Side-chain substitutions in a minibinder against a DUF6911 family protein

A tryptophan on one of the target's strands was the landmark of this site, with hydrophobic and charged side chains around it. The target was a DUF6911 family protein from Gammaproteobacteria, and the binder was a helical design of 76 residues. All structures and binding effects described here were computed, and none was measured.

Target sequence: MSNSEVCEKAVFELCALDDLSCPPAEVTDNPVWPRVSESLERIYEVGGFVELRVSGGSQGFVKRLYMKAIPGKYRLVILTRSSDPKAELQEWWESGSSKFRGVISIGDDEWDARTVCSDLSVAKVIFKEFFDSGDLSSGLRQMRSQWDPKP

Starting binder and first lead: MDEVDRVVDRLKPYFSDEDREVVARIVRFLFEHPAVYEEYQDDIEALDDKDDNLIRLVKSAFRVYQYIKSLRFLER

1. With D42H in the binder, predicted affinity held about steady. The aspartate on helix 3 had rested against target F100, and histidine did the same. Trading a negative charge for a ring brought no new partner, so the starting design remained the current lead.

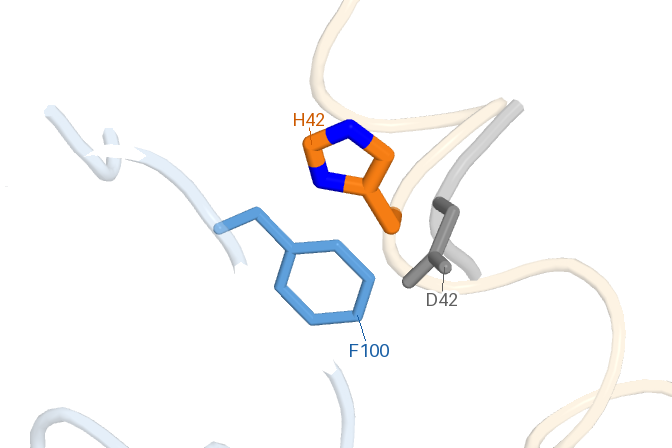
D42H beside target F100, with the old binder laid onto the new pose, the old side chain in gray, the new one in orange and the target in blue. Each close-up shows one of several predicted models, with close polar atoms joined by dashes; the text counts only contacts that most of the models share.

2. Grafting R63P onto the current lead loosened its predicted grip. The arginine on helix 4 had only grazed target Q146, yet the proline variant could not be placed reliably. Proline lacks the backbone NH that a helix uses for hydrogen bonding, so a distorted helix seemed a likelier cause than the loss of that marginal contact.

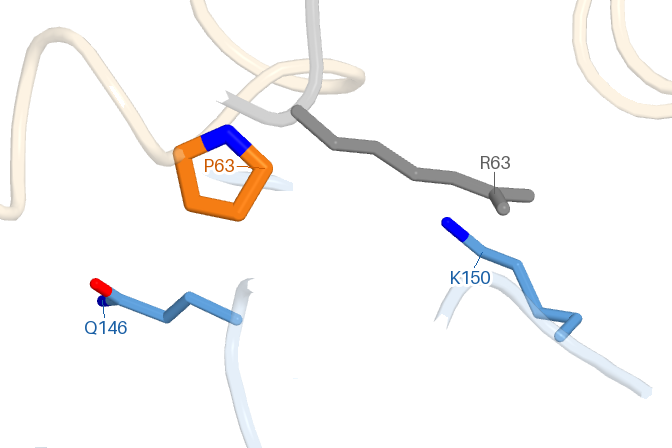
R63P with target Q146 and K150.

3. This round examined Y67I, which diminished predicted binding. The tyrosine on helix 4 had hydrogen-bonded to target E88 and lain against target L89 and W147. No dependable pose emerged with isoleucine, which is hydrophobic too but probably lacked the reach and flat face to cover that patch.

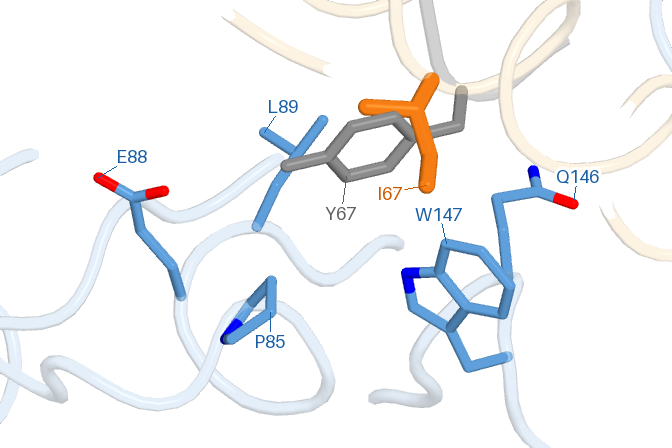
Y67I near target E88, L89 and W147.

4. When the binder carried S70Q, its expected affinity stayed roughly level. The serine on helix 4 had touched target L89, whereas glutamine hydrogen-bonded to target E91 and leaned on target W111. Elsewhere, binder Q66 met target Q146, but binder L11 left target W147 and binder Y14 lost its hydrogen bond to target D84. Gains and losses may have cancelled, and the substitution was not kept.

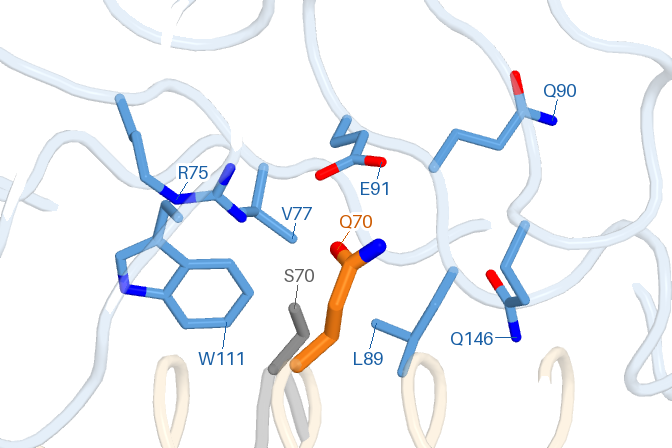
S70Q among target L89, E91 and W111.

5. Adding D42N to the current lead left its modelled grip essentially unchanged. Asparagine sat against target F100 as aspartate had. Binder R10 gained a hydrogen bond to the backbone of target S83, while binder L11 lost touch with target W147. As with histidine, the charge at position 42 looked dispensable in this background, and the lead stayed as it was.

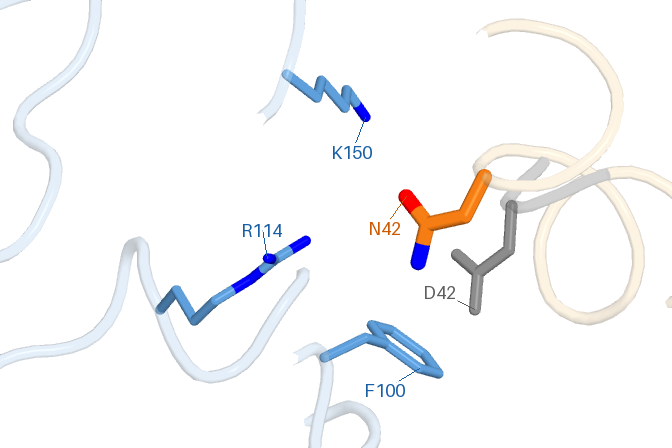
D42N with target F100, R114 and K150, the old binder overlaid on the new pose.

6. Y67K was tested next, and computed binding was weakened by it. Lysine replaced the ring that had met target E88, L89 and W147, and the resulting pose was uncertain. A positive charge might in principle pair with that glutamate, but this result and the isoleucine one suggested that the patch preferred an aromatic ring.

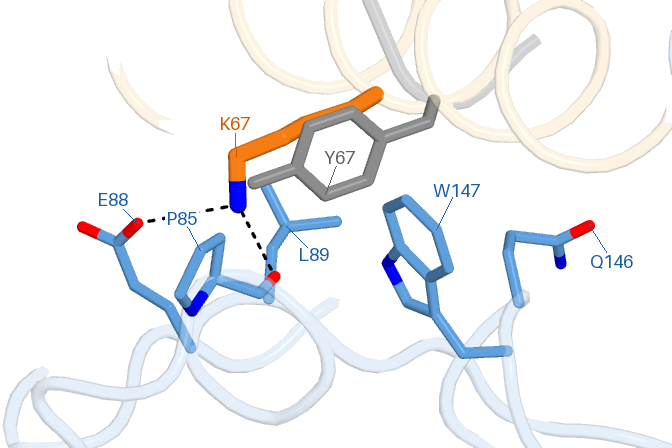
Y67K near target E88, L89 and W147.

7. With L74N in the binder, predicted affinity fell sharply. The leucine on helix 4 had nestled among target Y66, V77 and L89, and the variant had no trustworthy placement. Asparagine is close to leucine in size, but burying its amide on such a nonpolar surface would probably cost hydrogen bonds to water with little in return.

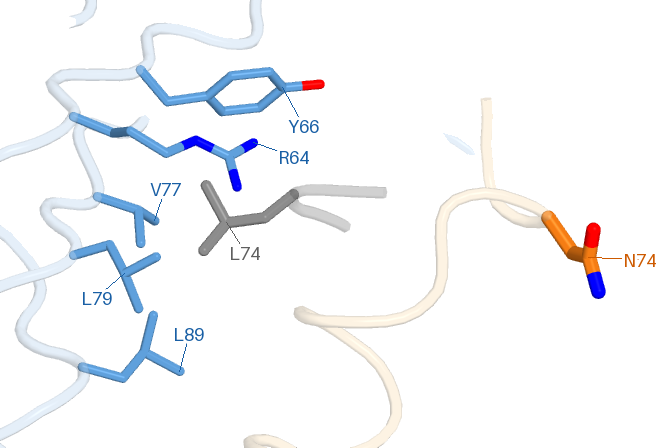
L74N laid onto the earlier design's pose, with target Y66, V77, L79 and L89.

8. Grafting F73M onto the current lead improved its predicted grip. On helix 4, methionine preserved the backbone hydrogen bond to target Y66 and the packing against target Y66, K68, V77 and W111, giving up target I106. Binder S70 gained a hydrogen bond to target R75, while binder Y14 lost its bond to target D84. A flexible side chain may have let the helix settle differently, though the contacts gave no clear explanation. F73M was carried forward.

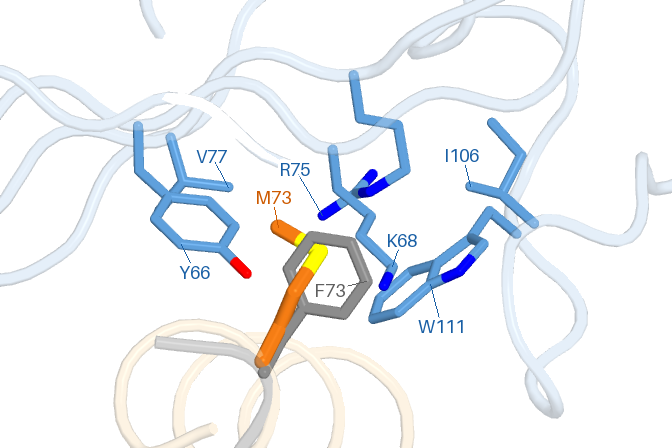
F73M among target Y66, K68, V77, I106 and W111.

9. Here S70N was examined, and it enhanced predicted binding. Asparagine retained serine's hydrogen bond to target R75 and its contact with target L89, adding a bond to target E91 and packing against target W111. Binder D42 also formed a salt bridge with target R114, and binder Q66 bonded to target E91. An amide can both donate and accept hydrogen bonds, which plausibly suited a spot between opposite charges. S70N joined the lead.

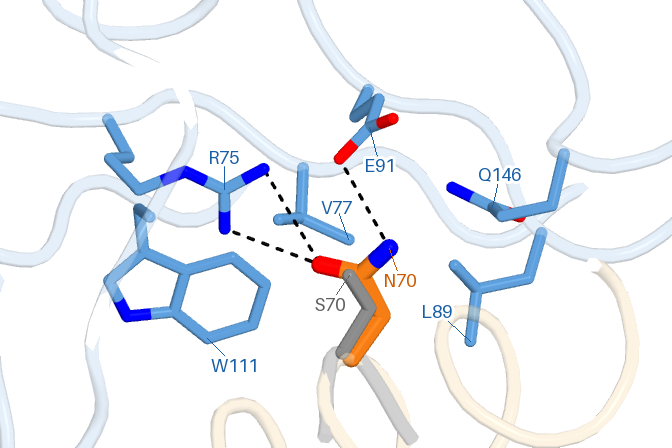
S70N with target R75, L89, E91 and W111.

10. When the binder carried Y67F, its computed affinity hardly moved. Phenylalanine gave up the hydrogen bond to target E88, kept target L89, and also lay against target P85, Q146 and W147. Set beside the isoleucine and lysine results, this implied that the ring mattered more than the hydroxyl. The current lead kept its tyrosine.

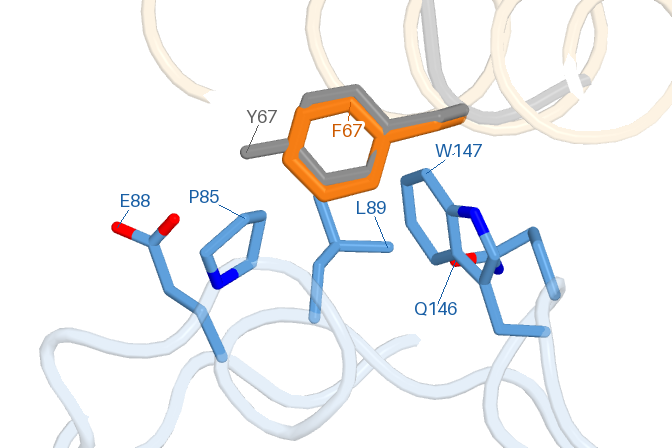
Y67F near target P85, E88, L89, Q146 and W147.

11. Putting E38F into the current lead greatly tightened its predicted grip. The glutamate on helix 3 had touched target V103 and E110, placing like charges close together. Phenylalanine kept both contacts and extended to target F100 and W111, while binder K69 gained a salt bridge with target D109. Relief of repulsion and added hydrophobic burial probably both helped, although this round could not separate them. E38F was carried forward.

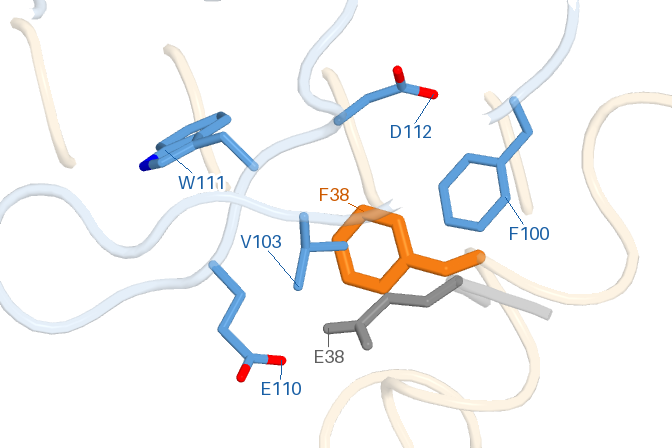
E38F among target F100, V103, E110 and W111.

12. This round examined Y37N, which severely diminished modelled binding. The tyrosine on helix 3 had only brushed target K150, and asparagine made no lasting contact. Binder R72 gained a salt bridge with target D109, but binder R10 lost its links to target S83 and E88, and binder Q66 its bond to target E91. Direct contacts did not explain so large a drop; the ring may have supported the binder's own fold.

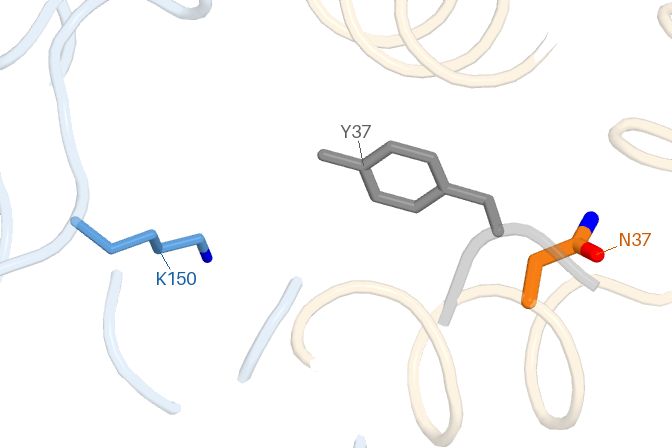
Y37N beside target K150.

13. With M73V in the binder, expected affinity held about steady. Valine still touched target Y66 and W111, but lacked methionine's contacts with target K68 and R75 and the backbone hydrogen bond to target Y66. Nonpolar contact with those aromatic rings was apparently enough at this stage. Methionine stayed in the lead.

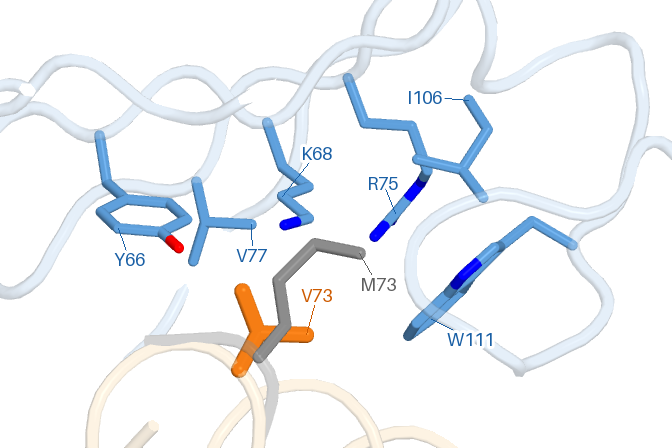
M73V with target Y66, K68, R75 and W111.

14. Grafting K69F onto the current lead loosened its computed grip. The lysine on helix 4 had lain along target D109 and W111, forming a salt bridge with the former and a hydrogen bond to the backbone of target E110. Phenylalanine kept only the packing, and binder F38 lost contact with target W111. New contacts elsewhere, including binder L11 against target W147, did not compensate, which suggested that this acidic stretch favored a charged tip.

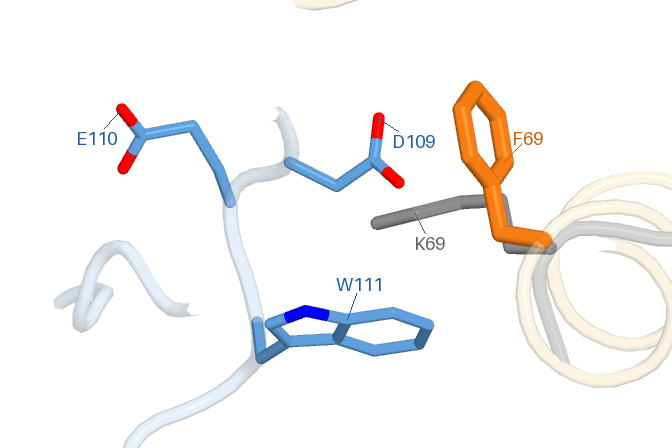
K69F beside target D109, E110 and W111.

15. N70Y was tested next, and predicted binding was greatly reduced by it. Asparagine's hydrogen bonds to target R75 and E91 disappeared, as tyrosine instead bonded to target E88 and rested on target L89 and W147. The salt bridge from binder D42 to target R114 went too. The ring was probably too bulky for the polar niche and shifted the binder's seating.

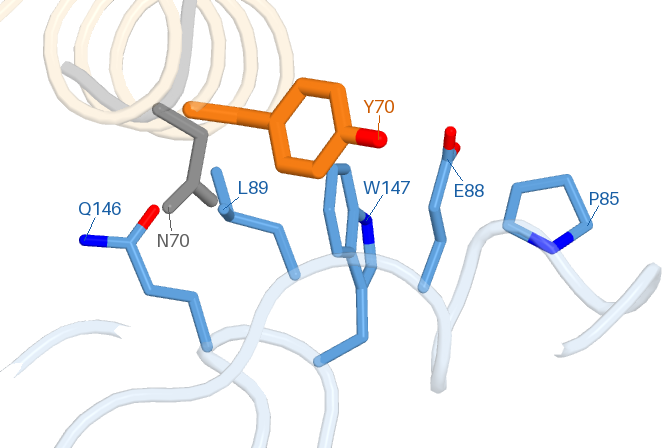
N70Y with target E88, L89 and W147, the old binder overlaid on the new pose.

16. When the binder carried A24K, its predicted affinity stayed much the same. Neither alanine nor lysine at this helix 2 position made a persistent contact with the target, so the added length and charge presumably had nothing there to act on. The substitution was not kept.

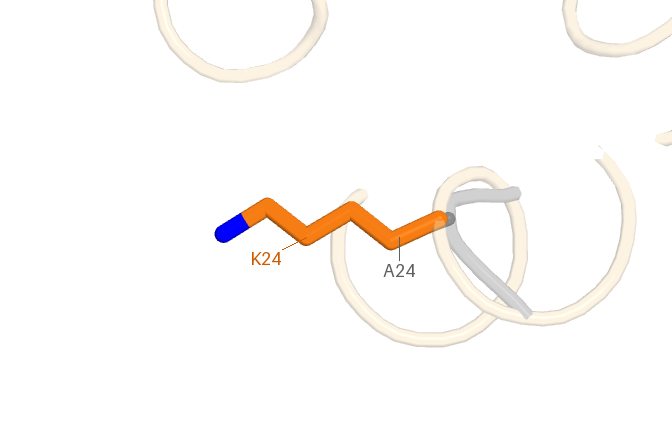
A24K, with no target residue near enough to be drawn.

17. Adding M73F to the current lead left its modelled grip about unchanged. The restored phenylalanine kept all of methionine's contacts and also reached target V77 and I106. Methionine's advantage in round 8 therefore seemed to depend on context, since it was no longer evident with binder N70 and F38 present. The lead kept methionine.

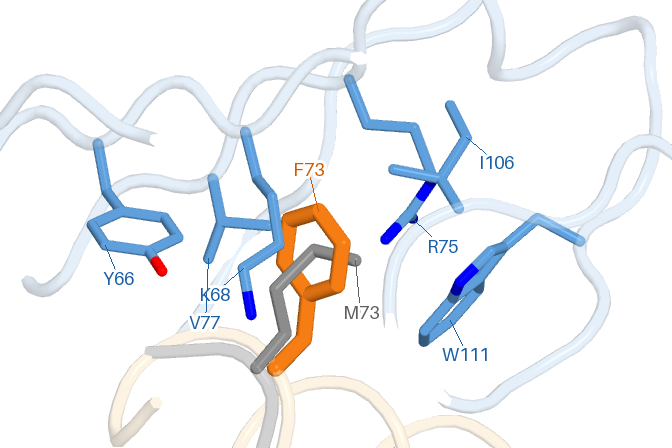
M73F among target Y66, K68, R75, V77, I106 and W111.

The best design overall combined E38F, S70N and F73M. It was predicted to bind far better than the starting design, and its interface was modelled with confidence.

Final binder: MDEVDRVVDRLKPYFSDEDREVVARIVRFLFEHPAVYFEYQDDIEALDDKDDNLIRLVKSAFRVYQYIKNLRMLER

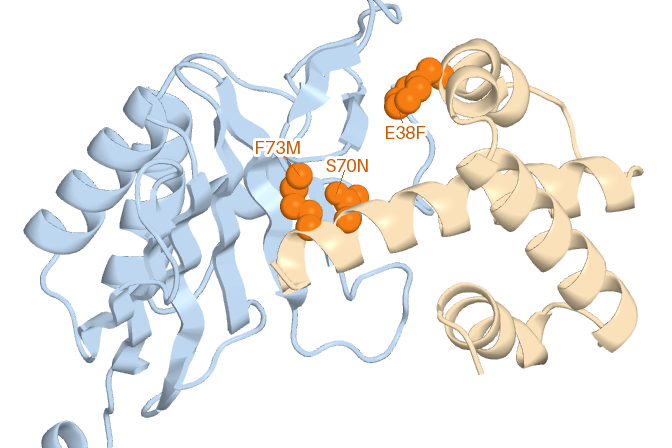
The whole final complex, with the target in pale blue, the binder in pale orange and the E38F, S70N and F73M side chains as orange spheres.

The predictions favored a binder that laid helix 4 across the target's strands, with support from helix 3. For packing, they preferred phenylalanine at binder position 38 against target F100, V103 and W111, an aromatic ring at 67 near target L89 and W147, and leucine at 74 beside target Y66. Binder position 73 was more forgiving, accepting methionine, valine or phenylalanine in the final background. For polar contacts, they preferred lysine at binder position 69 facing target D109, and asparagine at 70 bridging target R75 and E91. Binder positions 24 and 42 tolerated the substitutions tried.

The predictions disfavored an acidic side chain beside target E110 and, within the binder, proline at 63, a nonaromatic residue at 67, an uncharged ring at 69, a bulky ring at 70 and a polar residue at 74. They also favored preserving binder Y37, even though it scarcely reached the target.